Q: The target is a DUF5063 domain-containing protein from Bacteroidota.

Its sequence is: MTIQLIYAINQVIKFGLEPNLTINKNERDLLLERSLINIYSLYFDINYEYDDADYKEYNEYKYADIRKNVEHNFPDFGFYTNALDILNLENKDNFGLGDATDDLTDIILDLLQIKWRIENNSPNDGLWYFQLIFHGHTQQHIIDLLNYLKQRK

The starting minibinder is: LAEYLKRLIELRKDVFEAKRELDASGTDESREAWQAAQAAFARVKEEYIVERRKELAELANRPPRN

In silico complex, binder last:
Amino acid sequence: MTIQLIYAINQVIKFGLEPNLTINKNERDLLLERSLINIYSLYFDINYEYDDADYKEYNEYKYADIRKNVEHNFPDFGFYTNALDILNLENKDNFGLGDATDDLTDIILDLLQIKWRIENNSPNDGLWYFQLIFHGHTQQHIIDLLNYLKQRK
Amino acid sequence: LAEYLKRLIELRKDVFEAKRELDASGTDESREAWQAAQAAFARVKEEYIVERRKELAELANRPPRN
């Protein structure tokens, strides 16, 4: 499972780690969409065990250029209208402004911590973090970005 | 943010230990302890998620999203 997860993570994070990927727009968007779906699917297969390993502290500051690189690789990404509190049918004015660049940037930053924990601590630490962060943060960004990609077609 | 993750790791251990005690004893007292440990973990997790949104928004120089 962790081999499949690292592979899927690498397909997404490269868009934030590499400043000038050479890939056409249609191939770029298809690869991103497929990779996000893979990560989403793997979330439901998470199985981790408690361990008592000493965990190193994660330092996110070394990833300062992620948004800049996403902007370079996706110069055509923009804003969209996002409905908030969608189960409340009586609230006609509950809209926010979504940002596809921010969605992808936030997704990549979550995935980088998952990968770092797998590689530097243990697979269990990385899978624990994946379970911790996905529902409350990563998942909605994936849903919003997939909808944005869908609407742009 | 590192402090929240440190707390979450300790609370995860507390949940695991409380579950072991519940599986071993099966008492109402052990069930209540397990539920309390889960609730403590959940509260700190929500705080961590809020703080992570703020940190990522600051890195992007924008307001946090809901």

A: Every structure here is a computed model of binder and target together, and every binding outcome is a prediction drawn from those models, not a measurement.

Q: The first round edits the binder with L8→A. What does that do?

A: L8, in helix 1, rests against target W128 and L132. With alanine there, the design is a far poorer predicted binder. It has no reliable placement on the target, probably because a methyl group cannot cover that hydrophobic patch. The starting design remains the template, the best so far and the basis for the next edit.

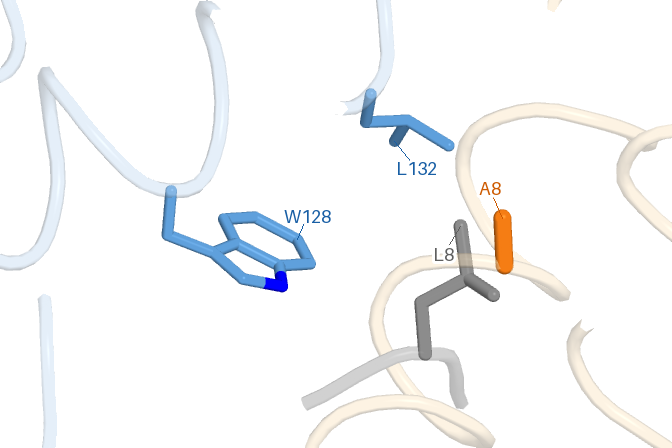
Binder L8→A beside target W128 and L132, with the old side chain gray, the new one orange and target residues blue. Dashes in these pictures mark polar contacts in a single prediction; the text follows the consensus of the predictions, so the two can differ.

Q: What about K13→F, R53→S and R65→H together?

A: K13 in helix 1 touches target Y50. R53 in helix 2 hydrogen-bonds to the target's G136 backbone and touches its H137, while loop residue R65 has no steady partner. The trio is predicted to diminish binding sharply. The binder's placement becomes uncertain, and no single edit can be blamed.

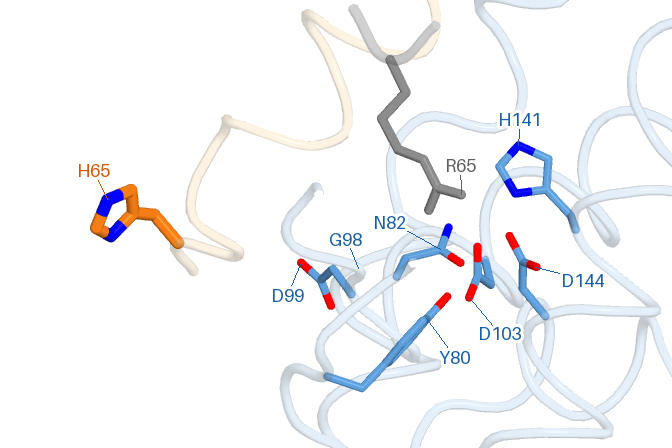
R65→H, with the variant laid onto the earlier design's pose, near target residues including D103, H141 and D144.

Q: And K13→V alone?

A: This replaces the lysine lying against target Y50, and the result is far inferior by the score. No dependable complex emerges. Short, branched valine may lack lysine's reach, and it also gives up the charge and suits a helix less well.

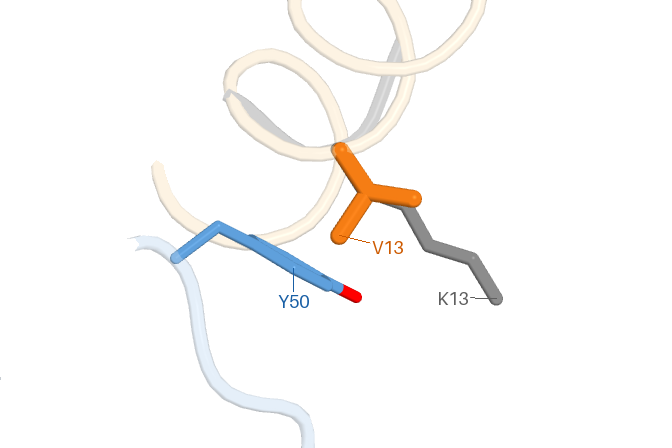
K13→V beside target Y50.

Q: How does I9→K fare?

A: I9, in helix 1, leans on target W128. Lysine is predicted to boost binding greatly, and this variant becomes the template. K9 keeps the W128 contact, while binder K13 gains a salt bridge to target D52. Lysine's carbon chain may cover the ring while its charge suits the acidic residues in this region, despite the like charge of target R117 nearby.

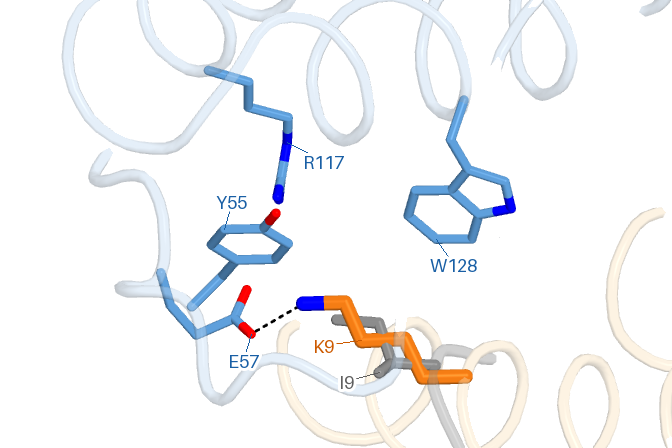
I9→K among target Y55, E57, R117 and W128.

Q: What does R65→H do by itself?

A: In this template, the loop arginine hydrogen-bonds to target H141. Predicted binding is about the same after the edit, which is not kept. Histidine finds no steady partner, suggesting that the bond contributes little.

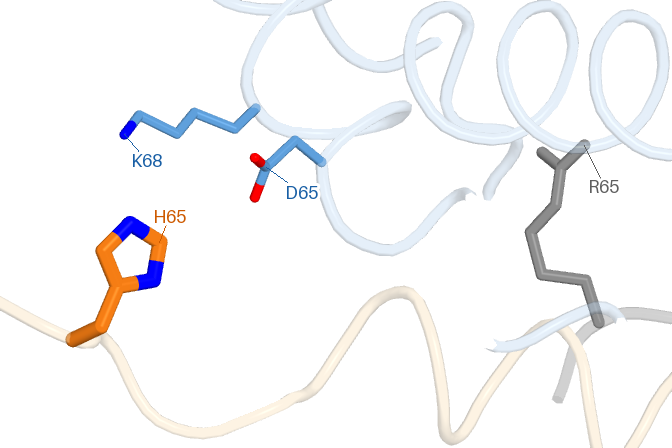
R65→H, with the old binder laid onto the new pose, near target D65 and K68.

Q: Next come L8→E, R12→K and E55→Q. What happens?

A: L8 contacts target W128 and L132. R12, also in helix 1, lies against target Y50 and W128 and hydrogen-bonds to the D51 backbone. E55 in helix 2 just grazes target E60. The combination is a much poorer predicted binder, with no trustworthy pose. A charge on the hydrophobic patch is a plausible cause, given L8→A, but these edits are not separated.

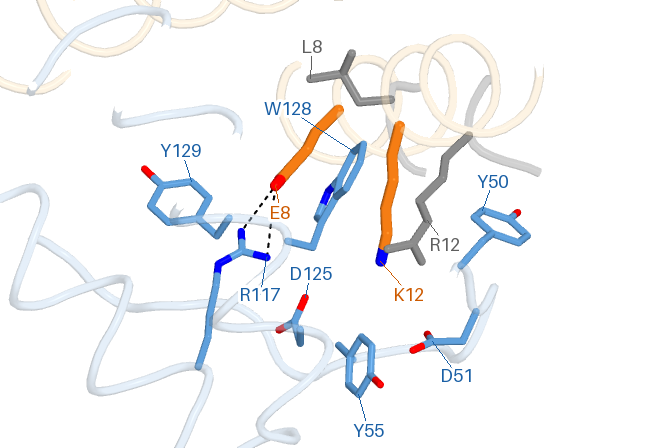
R12→K and L8→E among target residues including Y50, D51, W128 and Y129.

Q: What about R52→E?

A: R52, in helix 2, forms salt bridges with target E60 and D110, hydrogen-bonds to the target's Y129 and L109 backbone, and touches its I133. Glutamate is far inferior by the score. The model cannot place this variant reliably, likely because a negative charge now faces acidic partners.

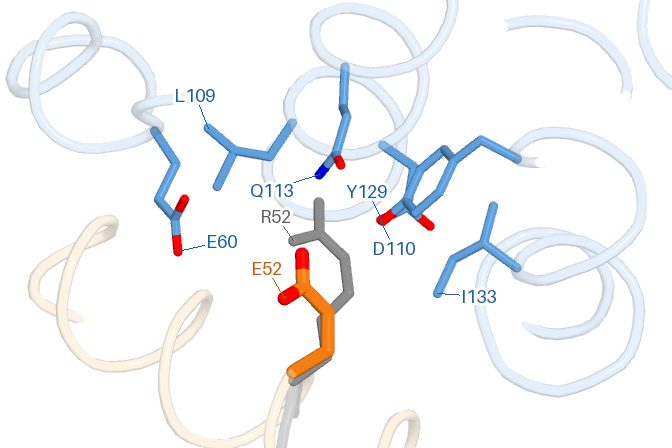
R52→E among target E60, L109, D110, Q113, Y129 and I133.

Q: And R52→L?

A: The same arginine, with its salt bridges and hydrogen bonds, is replaced. Predicted binding hardly changes, so the template stays. L52 nestles against target I133 and H137. Binder L59 and A60 gain contact with target Y63, while binder R53 leaves target H137 and binder L56 leaves target D106 and L109. Nonpolar contact seems to offset the lost polar network.

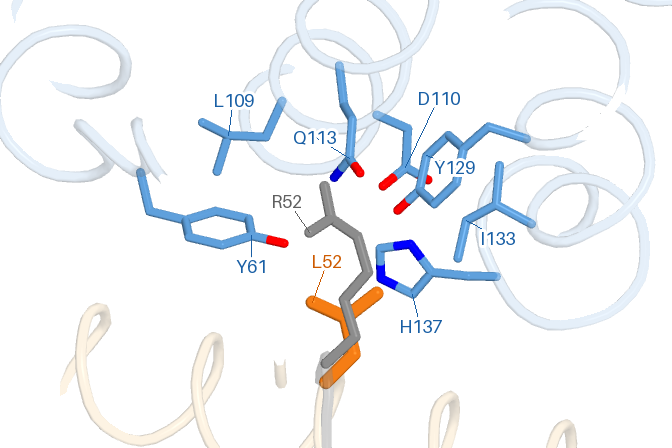
R52→L among target residues including D110, I133 and H137.

Q: How about R52→Y?

A: Again the edit removes the arginine bridging target E60 and D110. This variant is a better predicted binder and becomes the template. Y52 meets target Y61, I133 and H137 and hydrogen-bonds to D110, so it may combine leucine's packing with some of arginine's polar bonding. Binder L1 reaches target Y61, and binder L59 and A60 reach target Y63, although a few contacts disappear, including binder K13's salt bridge.

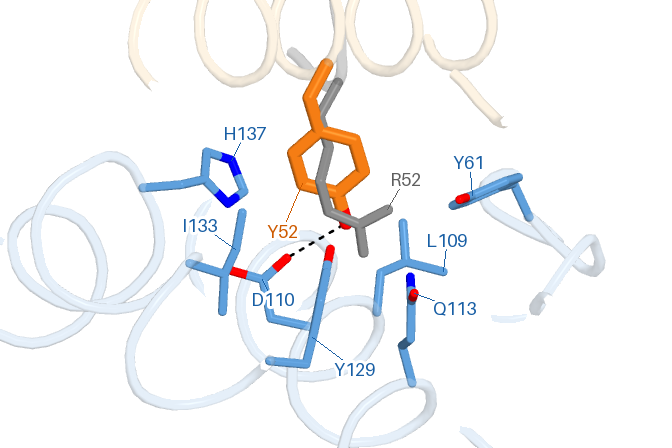
R52→Y among target residues including Y61, D110, I133 and H137.

Q: What comes of R12→N, F41→Y and E55→F?

A: R12 contacts target Y50, W128 and the D51 backbone, F41 in helix 2 touches target L132, and E55 has no steady partner. The set is superior by the score, and all three edits enter the template. N12 hydrogen-bonds to target Y48, Y41 hydrogen-bonds to target W128, and F55 lies against target Y61.

Elsewhere in the binder, K13 regains its bridge to target D52, F16 meets target Y48, and L56 meets target H137. In exchange, L1 loses target Y61, L8 loses target W128, and K9 loses a bridge to target E57. The new contacts with aromatic residues may explain the gain, but no one edit can take the credit.

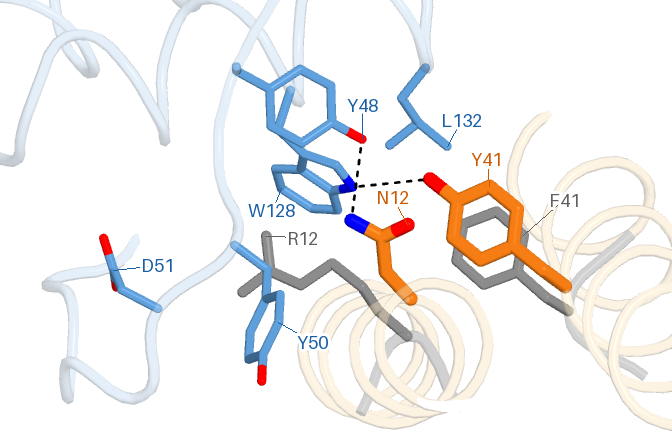
R12→N and F41→Y among target Y48, Y50, D51, W128 and L132.

Q: And K13→F, L56→Q and A60→M?

A: K13 touches target Y50 and pairs with D52. In helix 2, L56 touches target H137 and A60 touches target Y63. Together the edits are predicted to diminish binding. F13 keeps the Y50 contact without the salt bridge, Q56 only brushes target D106, L109 and D110, and M60 meets target T105. Binder L59 also leaves target Y63. These losses apparently outweigh new contacts with target E60 and D144, though each edit's share is unknown.

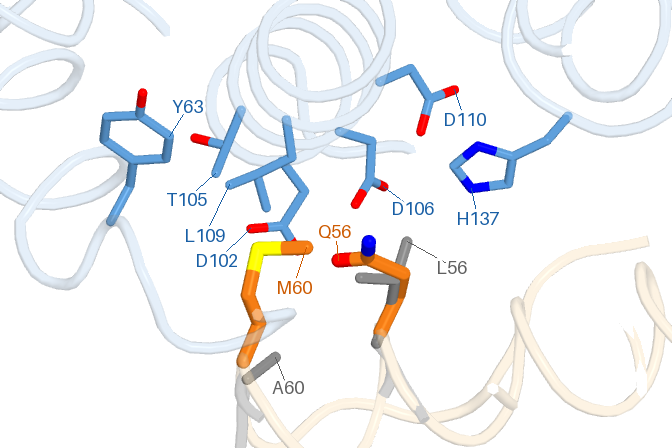
L56→Q and A60→M among target residues including Y63, T105, D106 and H137.

Q: What does K9→R do?

A: K9 now forms a salt bridge with target D125 and lies along W128. Arginine is about level by the score, so lysine stays. R9 keeps both contacts and adds a bridge to target E57, but sits near the target's positive R117. Either long, positive side chain seems to serve.

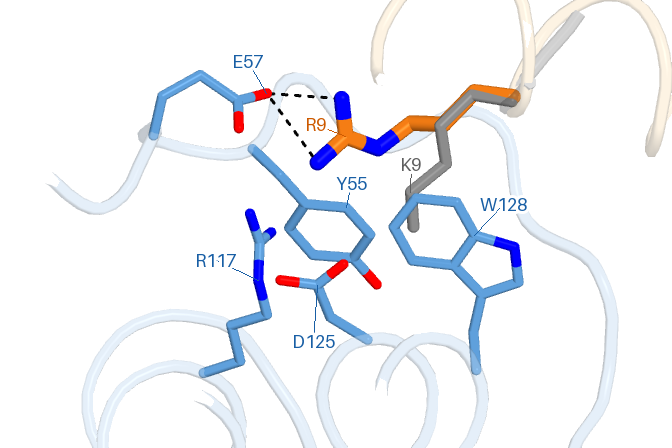
K9→R among target Y55, E57, R117, D125 and W128.

Q: How does A60→G turn out?

A: A60 sits against target Y63. Removing its methyl group leaves predicted binding essentially unchanged, and the template stands. Glycine scarcely reaches Y63 and binder L56 loses target H137, but binder R62 gains a hydrogen bond to Y63, which may compensate.

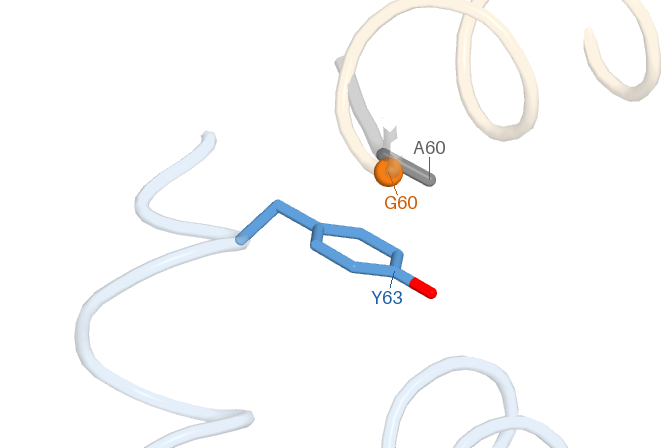
A60→G beside target Y63.

Q: What about Y52→N?

A: Y52 hydrogen-bonds to target D110 and presses against I133 and H137. The asparagine variant is a poorer predicted binder. N52 makes only glancing contact with those residues, and binder L56 loses target H137. Asparagine is probably too short to fill this site.

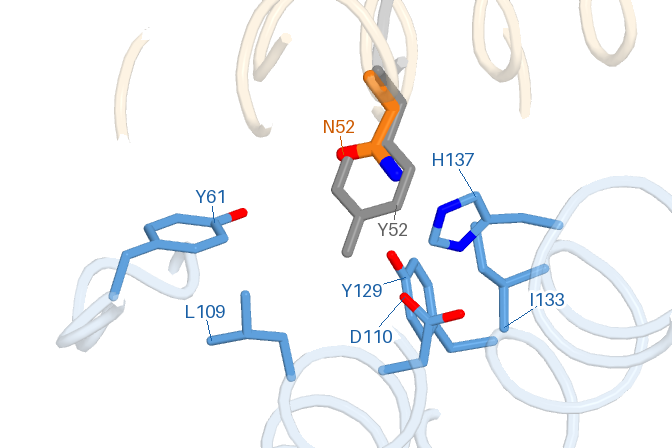
Y52→N among target residues including D110, I133 and H137.

Q: And K9→F?

A: This replaces the lysine that pairs with target D125 and covers W128. It is predicted to diminish binding severely. The pose shifts, with F9 against target Y50 instead. Binder L5, K13 and L56 lose their respective contacts with target W128, D52 and H137. Since isoleucine also trails lysine here, the position seems to need a flexible, positive side chain more than hydrophobic bulk.

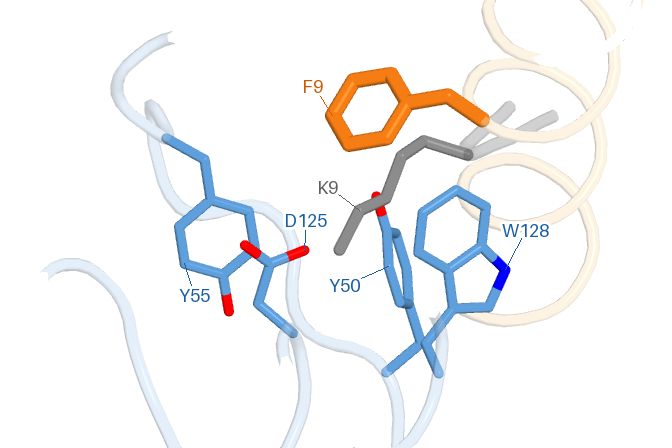
K9→F among target Y50, Y55, D125 and W128.

Q: What happens with Y41→M?

A: Y41 hydrogen-bonds to target W128. Methionine is inferior by the score. It finds no steady partner, and binder F16, I49 and L56 lose contact with target Y48, I133 and H137, respectively. Tyrosine may help seat both helices, though this round does not separate the roles of its ring and hydroxyl.

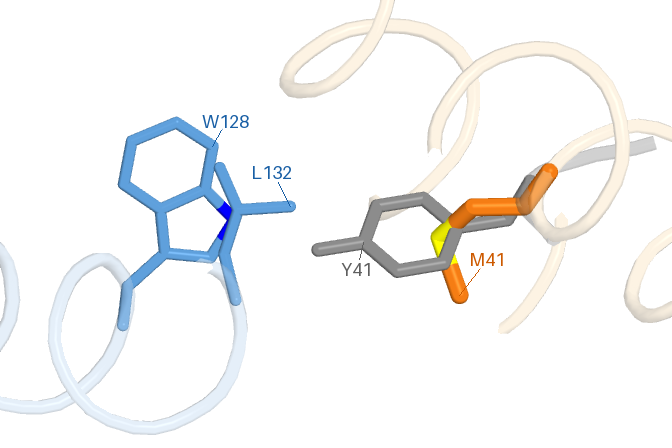
Y41→M beside target W128 and L132.

Q: How about N12→D, K45→A and A60→G?

A: N12 hydrogen-bonds to target Y48, K45 in helix 2 rests on target L132, and A60 touches target Y63. The variant is a comparable predicted binder and is not carried forward. D12 keeps the hydrogen bond and also leans on that tyrosine, while A45 and G60 barely reach their partners. Binder A2 gains target E57, and binder I49 and L56 lose target I133 and H137. The edits may each be mild, or their effects may cancel.

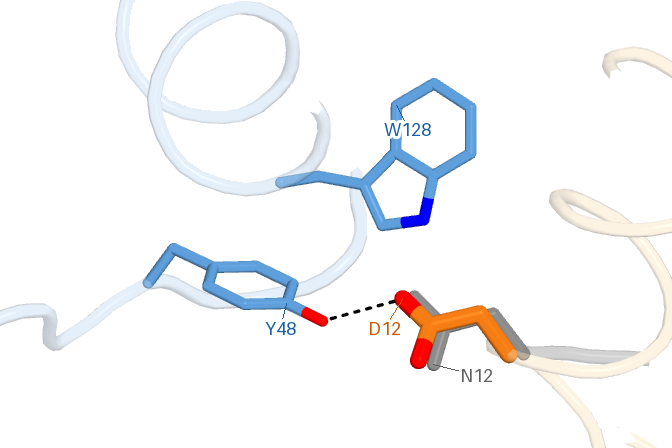
N12→D beside target Y48 and W128.

Q: Which design ranks highest overall?

A: The template from round ten, carrying I9→K, R12→N, F41→Y, R52→Y and E55→F. It is a far better predicted binder than the start, and its interface is modeled with confidence.

Its sequence is: LAEYLKRLKELNKDVFEAKRELDASGTDESREAWQAAQAAYARVKEEYIVEYRKFLAELANRPPRN

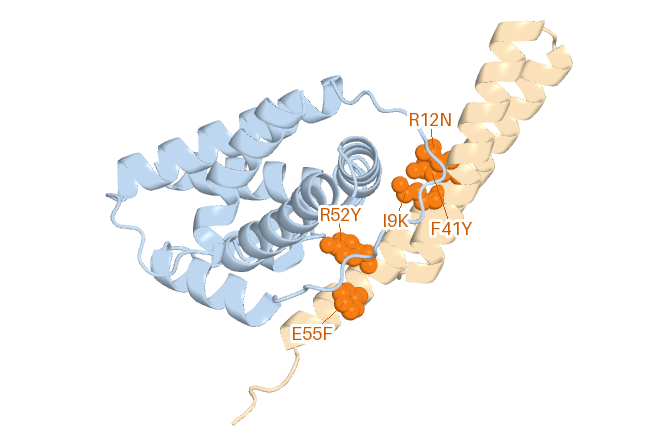
The whole final complex, with the target pale blue, the binder pale orange and side chains that differ from the start as orange spheres.

Q: So what does this target want from a binder?

A: On helix 1, the predictions favor hydrophobic cover for target W128 and L132, supplied by binder L5 and L8. They favor lysine or arginine at position 9, reaching target W128 and D125, and lysine at 13, reaching target Y50 and D52. A short hydrogen-bonding residue at 12 and binder F16 engage target Y48.

On helix 2, they favor tyrosine at 41, bonding to target W128, and at 52, where it lies against target I133 and H137 while bonding to D110. The binder's own Y48 meets target Y129 and L132, and binder I49, R53, F55, L56 and L59 extend the interface, though none of these is edited alone. Positions 60 and 65 look more tolerant.

The predictions argue against alanine, and probably an acid, at 8, and against purely hydrophobic residues at 9, valine at 13, methionine at 41, and glutamate or asparagine at 52.